# Fitting a nanobody to a Streptomyces phosphopantetheine-binding protein

How can a binder cover exposed leucine and isoleucine side chains while accommodating the charges and backbone groups beside them? That is the problem posed by this site on a phosphopantetheine-binding protein from Streptomyces. All structures and binding effects here are computed predictions that have not been checked by experiment.

Target sequence: MTGGTPDIGRMWDGRFEEVLRRHLPAGDSVELRADHELSKLGLDSLEIIRLLLDMEESYAIAFPDERLTGETFQTVASLWAALCEVVAEQTVDG

Starting nanobody: QVQLVESGGGLVQAGGSLRLSCAASGSTSRILYMGWYRQAPGKQRELVAAIILVDMIEYADSVKGRFTLSRDNAKNTVYLQMNSLKPEDTAVYYCNVVVRREYWGQGTQVTVSS

Modelled complex:
């Protein structure tokens, strides 16, 4: 029932997925899962930093220092969750 | 604007040691990445060692156990202690720092003679 456990694509929006895929060696050919570790998707350490900066630019946000940890960038889900929280905090300000 | 000052390269015999330093100054309020890459003639630039985000350190397999990366946060300086040097470590070593943008140093030559 793999096709019957369908929520993987609903965890994050299309913008997040587009930005993330720009940084993957496999690009559009990999199926993204919430529990995928970013390092195992082929992102080396410098590319994770480039992804961070691309997310900040694309969402017009700045991650606060306390979120700049390996835990935030561990998986697709952890990055999405942190991004959502930062966006919510910073769009209220303007 | 970030300025990088690299130092510590030079000529050393195989088995010897060198310590490279890279001091970042200017707009350095949020340093996301500090590290070293190297490029030998005719080869692609490769990662040597980096400190990523708050607490992650990565080393190339070829230098693990011989090279140690450390940081002095008060000075925004990263140090690469290179021990047990081999002729294969001969390269130009580049400091790489990411704040809001990626910055590269001009490079410092390391030559290891047999």
């Amino acid at each position: 029932m793999t096709g019957g456990t369908p929520d993987i694509g609903r965890m994050w929006d299309g913008r997040f997925e587009e930005v993330l895929r720009r940084h993957l060696p496999a690009g559009d050919s990999v199926e993204l899962r919430a529990d995928h570790e970013l390092s195992k998707l082929g992102l080396d350490s410098l590319e994770i930093i480039r992804l961070l900066l691309d997310m900040e630019e694309s969402y017009a946000i700045a991650f606060p220092d306390e979120r700049l940890t390996g835990e935030t960038f561990q998986t697709v889900a952890s990055l999405w969750a942190a991004l959502c929280e930062v966006v919510a905090e910073q769009t209220v300000d303007g | 604007q970030v300025q990088l000052v690299e130092s510590g390269g030079g000529l050393v015999q195989a088995g010897g040691s060198l310590r490279l330093s890279c001091a970042a100054s200017g707009s350095t309020s949020r340093i996301l990445y500090m590290g070293w890459y190297r490029q030998a003639p005719g080869k692609q630039r490769e990662l040597v060692a980096a400190i990523i985000l708050v607490d992650m350190i990565e080393y190339a397999d070829s230098v693990k156990g011989r090279f140690t990366l450390s940081r002095d946060n008060a000075k925004n300086t990263v140090y690469l202690q290179m021990n047990s040097l081999k002729p294969e470590d001969t390269a130009v070593y580049y400091c790489n720092v990411v704040v809001r943008r990626e910055y590269w140093g001009q490079g410092t030559q390391v030559t290891v003679s047999s």

Numbering is sequential along each chain and follows no antibody scheme. Initially, binder Leu32, Tyr33, Ile52, Leu53 and Val98 surround target Ile49, while salt bridges reach target Arg50 and Glu56. Each candidate is compared with the parent sequence, the best design so far.

## 1. Y33H

What does Y33H do in the binder's CDR1? The candidate ranks worse and is dropped. Tyr33 rests against target Ser45, Leu46 and Ile49, whereas the smaller histidine loses Ser45, suggesting poorer coverage of this helix.

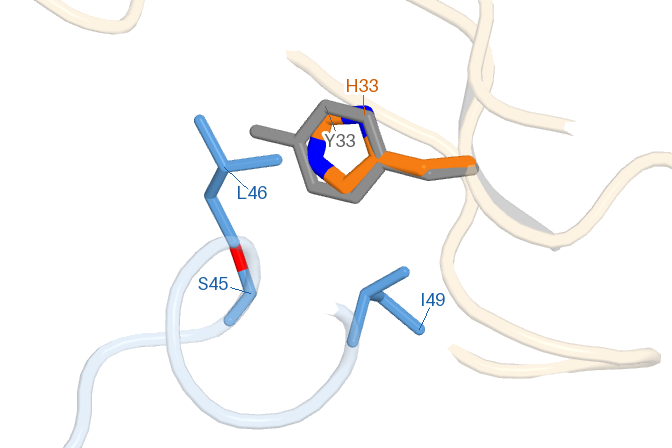
Y33H beside target Ser45, Leu46 and Ile49, with the old side chain gray, the new one orange and target residues blue. In every panel, a dashed line is a polar contact in that particular model; the discussion ignores those that don't recur across predictions.

## 2. V54R

How does V54R in CDR2 fare? It ranks far better and becomes the parent sequence. Valine only grazes target Leu68, while arginine lies against it and the two backbones form a hydrogen bond. Binder Asp55 also reaches target Thr69, although binder Arg30 loses its hydrogen bond to target Phe63, and binder Arg100 its salt bridge to target Glu56. Positive charge may suit this target loop, which carries Asp65 and Glu66.

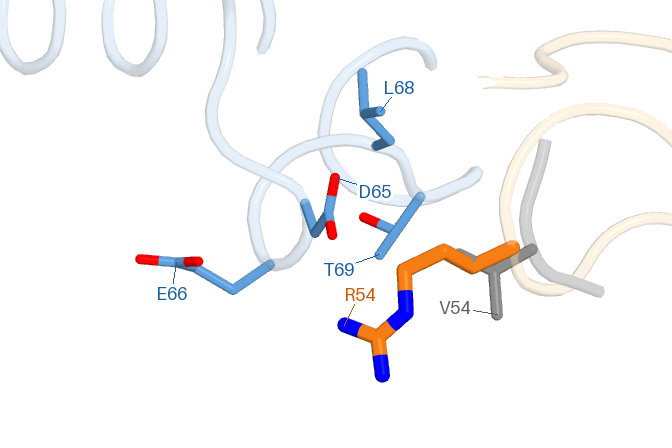
V54R with target Asp65, Glu66, Leu68 and Thr69.

## 3. Y33H/V99T

What if histidine returns with a CDR3 mutation, as Y33H/V99T? The pair ranks better, and both are kept. Binder His33 now retains tyrosine's contacts and hydrogen-bonds to target Ser45, which loses its bond to binder Glu58. Binder Trp104 gains contact with target Leu46, while binder Thr99, like valine, scarcely meets target Leu53. Since Y33H alone ranks worse in the starting design, the gain may depend on Thr99, the Arg54 background or both.

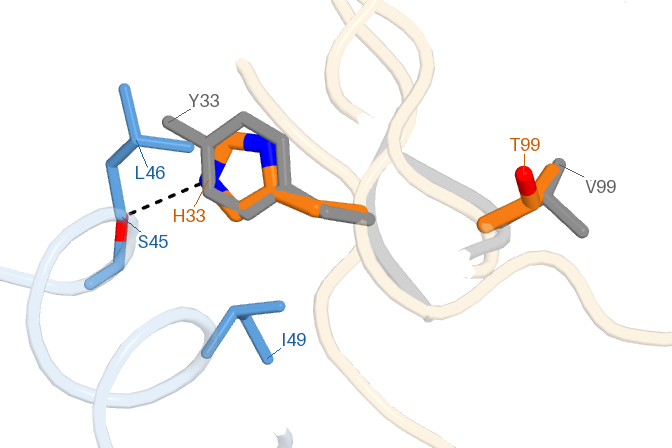
Y33H/V99T with target Ser45, Leu46 and Ile49.

## 4. M56H

What follows from M56H in CDR2? The design ranks far worse. Binder Met56 lies against target Gly70, but histidine makes no lasting contact. Glycine leaves the backbone exposed, and a flexible methionine probably settles there more easily than a ring.

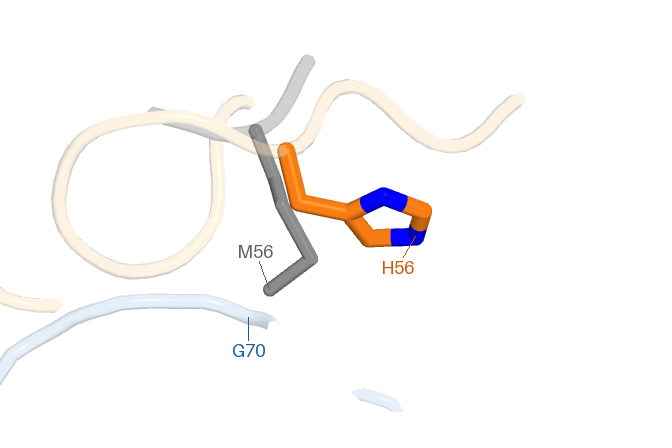
M56H with target Gly70.

## 5. R100Y

Does R100Y in CDR3 make a difference? It ranks about the same, so binder Arg100 stays. Both side chains merely brush target Leu53. Arginine's original salt bridge is already absent from the parent sequence, which may explain why removing its charge matters little.

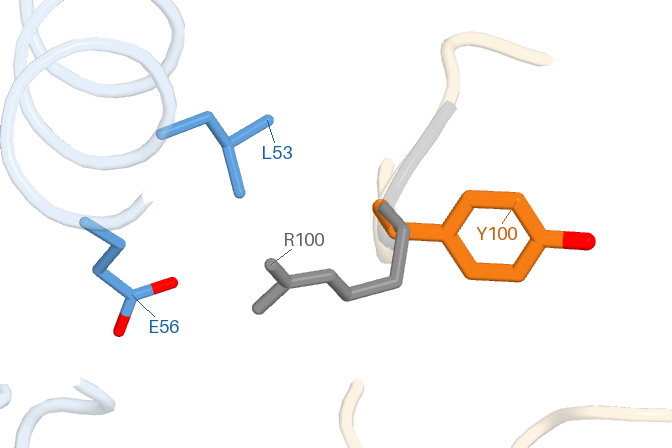
R100Y with target Leu53 and Glu56.

## 6. R54P/V98I

How does the combination R54P/V98I compare? It ranks far worse. Proline, which has no backbone NH and restricts loop shape, loses the hydrogen bond and most contact with target Leu68. Binder Ile98 meets target Ile49 as valine does, but binder His33 loses its bond to target Ser45. Proline is a plausible cause, though neither mutation is tested alone.

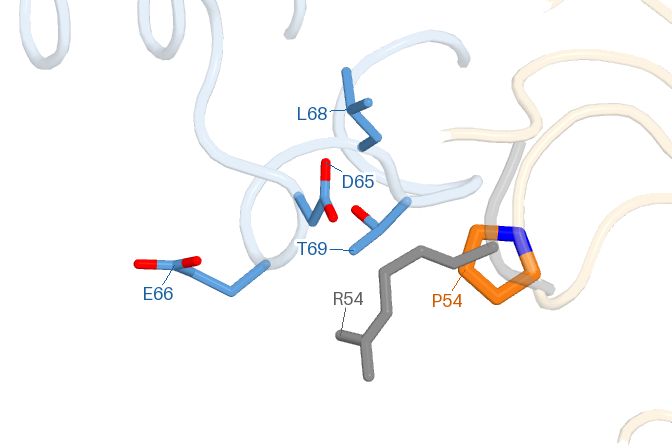
R54P with target Asp65, Glu66, Leu68 and Thr69.

## 7. R54H

What happens with R54H alone? This candidate ranks worse. Histidine preserves the backbone bond to target Leu68 and adds one to the backbone of target Asp65, so the contacts do not explain the decline. One possibility is that mostly neutral histidine lacks arginine's attraction to the acidic loop.

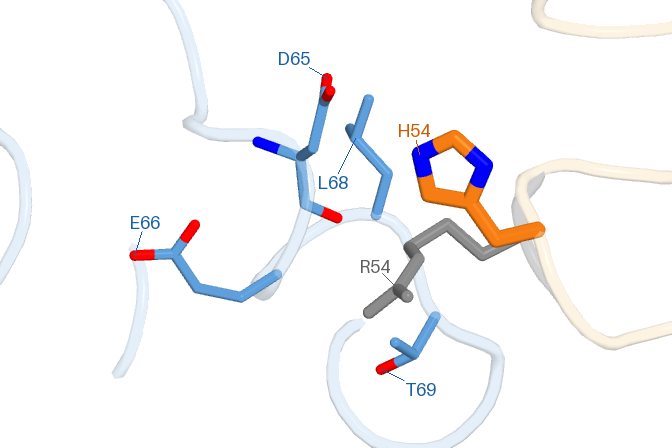
R54H with target Asp65, Glu66, Leu68 and Thr69.

## 8. R30K/R54Y

Where does R30K/R54Y place? It ranks far worse than the parent sequence. Binder Lys30 remains positive but loses arginine's salt bridge to target Glu56, perhaps because it is shorter. Binder Tyr54 touches target Leu68 without the backbone hydrogen bond. Either loss could contribute.

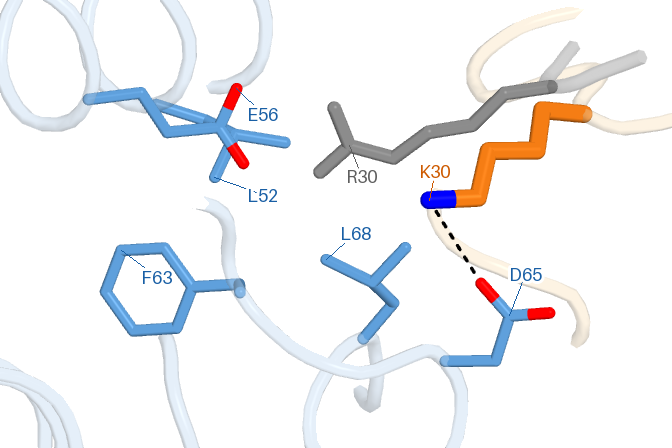
R30K with target Leu52, Glu56, Phe63, Asp65 and Leu68.

## 9. L32D

What is the effect of L32D in CDR1? The result ranks far worse. Binder Leu32 spans target Ile49 and Leu53, while aspartate reaches only Ile49. Pulling a carboxylate out of water and onto hydrocarbon is likely to be costly.

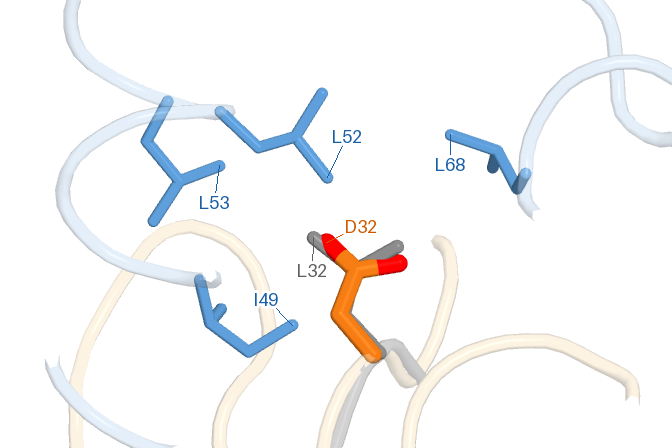
L32D with target Ile49, Leu52, Leu53 and Leu68.

## 10. M56F

How does the binder respond to M56F? It ranks far worse. Phenylalanine loses methionine's contact with target Gly70, and the backbone bond between binder Arg54 and target Leu68 disappears. Together with M56H, this suggests that hydrophobicity is insufficient here and that a slender, flexible shape matters.

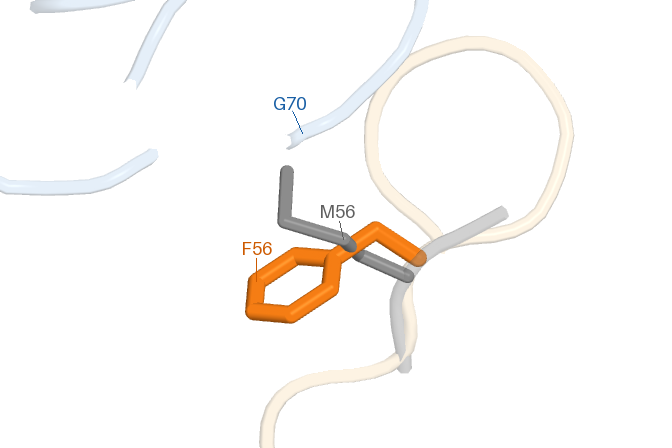
M56F with target Gly70.

## 11. L53R/N96D

What comes of adding opposite charges through L53R/N96D? The pair ranks far worse. Binder Leu53 nestles among target Ile49, Leu68, Thr69 and Phe73, of which arginine keeps only Thr69. Neighboring binder Arg54 and Met56 lose interactions too, while binder Asp96 gains firmer contact with target Leu46. Both mutations put charge near nonpolar surface, so either may be responsible.

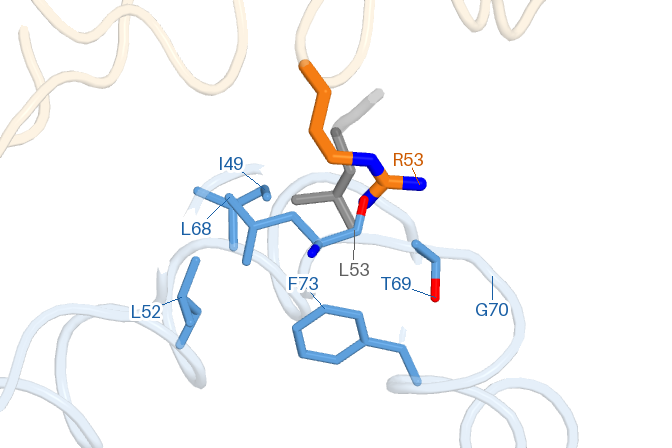
L53R with target Ile49, Leu52, Leu68, Thr69, Gly70 and Phe73.

## 12. I52W

What does the extra bulk of I52W do in CDR2? The candidate ranks better and is the new parent sequence. Isoleucine touches only target Ser45, whereas tryptophan extends across Ile48 and Ile49 as well. Binder Glu58 gains hydrogen bonds to the side chain and backbone of target Ser45. These gains apparently outweigh the loss of binder Leu53's contact with target Thr69 and binder Arg54's backbone bond to target Leu68.

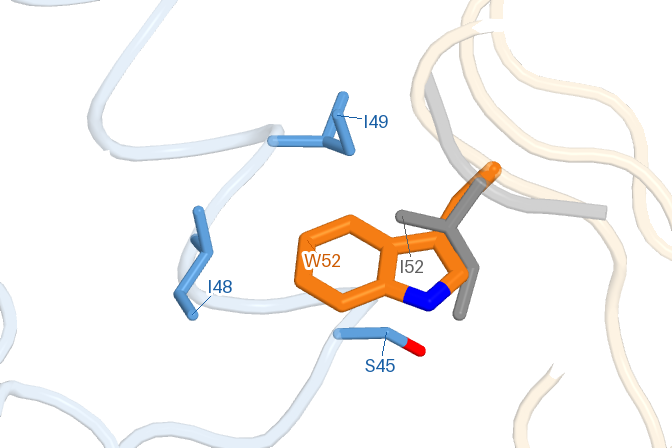
I52W with target Ser45, Ile48 and Ile49.

## 13. L53Q

How does a neutral polar side chain perform in L53Q? It ranks worse. Glutamine touches target Thr69 and Phe73 and hydrogen-bonds to the backbone of Gly70, but gives up leucine's contacts with target Ile49 and Leu68. Binder Met56 also leaves target Gly70. The new bond seems not to repay the lost nonpolar packing.

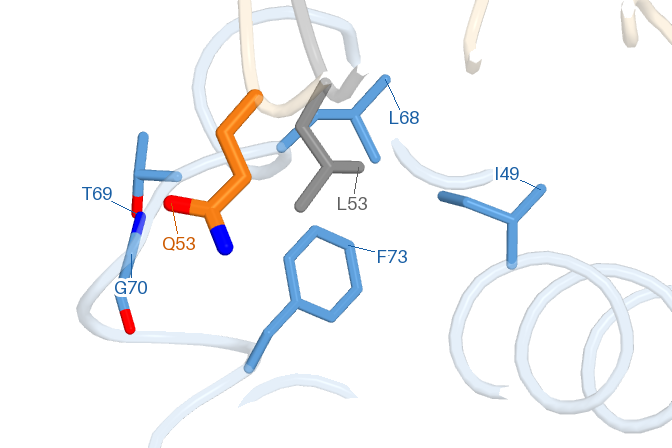
L53Q with target Ile49, Leu68, Thr69, Gly70 and Phe73.

## 14. L32Y

What if L32Y places an aromatic ring in CDR1? The design ranks worse. Tyrosine keeps leucine's contacts with target Ile49, Leu52 and Leu53 and adds Leu68. Meanwhile, binder Arg30 switches its salt bridge from target Glu56 to Asp65. That rearrangement may be costly, but the contacts give no clear explanation.

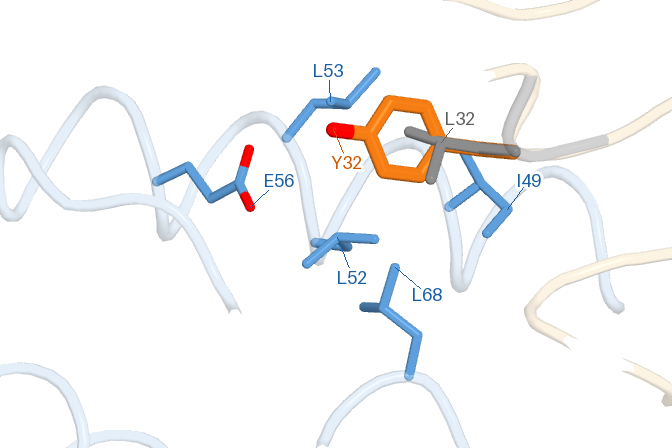
L32Y with target Ile49, Leu52, Leu53, Glu56 and Leu68.

## 15. R100K

Does R100K alter the ranking? The ranking is essentially unchanged, and arginine is retained. Lysine likewise only skims target Leu53, consistent with a position at the edge of the interface.

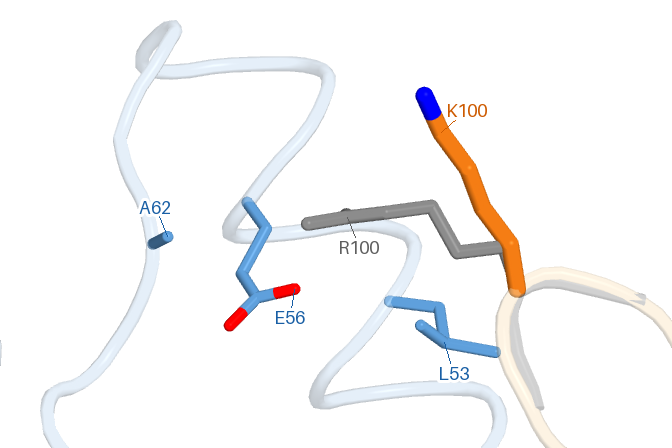
R100K with target Leu53, Glu56 and Ala62.

## 16. R54K

How does R54K compare? It ranks about level with the parent sequence, which is kept. In this background, both arginine and lysine make only glancing contact with target Asp65. Their similarity fits a role for positive charge without proving it.

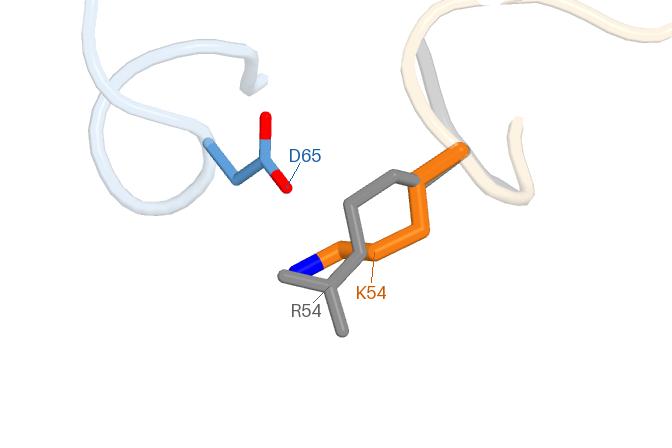
R54K with target Asp65.

## The resulting design

The best design carries Y33H/I52W/V54R/V99T. It ranks far better than the start, and its interface is predicted with confidence.

Final sequence: QVQLVESGGGLVQAGGSLRLSCAASGSTSRILHMGWYRQAPGKQRELVAAIWLRDMIEYADSVKGRFTLSRDNAKNTVYLQMNSLKPEDTAVYYCNVVTRREYWGQGTQVTVSS

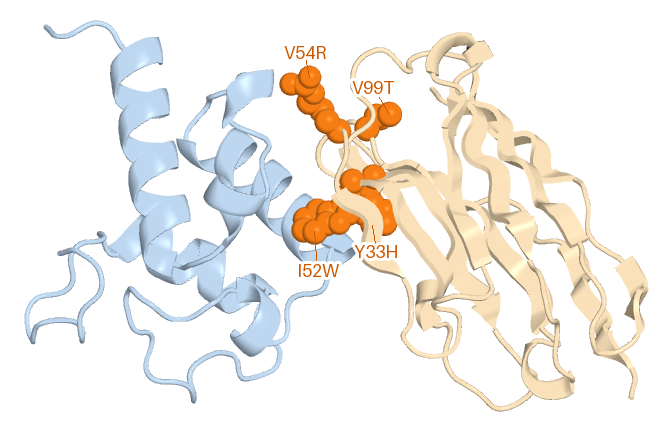
The final complex, with the target pale blue, the binder pale orange and side chains that differ from the start as orange spheres.

## What this target wants

The predictions favor a nonpolar center around target Ile49, supplied by binder Leu32, Leu53, Val98 and a broad Trp52, with flexible Met56 against target Gly70. Binder framework residues Tyr37 and Trp104 cover target Leu46.

Around that center, binder His33 and Glu58 hydrogen-bond to target Ser45, although histidine is favored only in the company of Arg54 and Thr99. Binder Arg30 and Glu102 pair with target Glu56 and Arg50, respectively. Binder position 54 appears to prefer arginine or lysine, while position 100 tolerates both replacements tried.

The models argue against charged or polar replacements for the binder's central leucines, and against rings at its positions 32 and 56. Added contacts alone do not ensure stronger predicted binding, especially when they displace existing ones.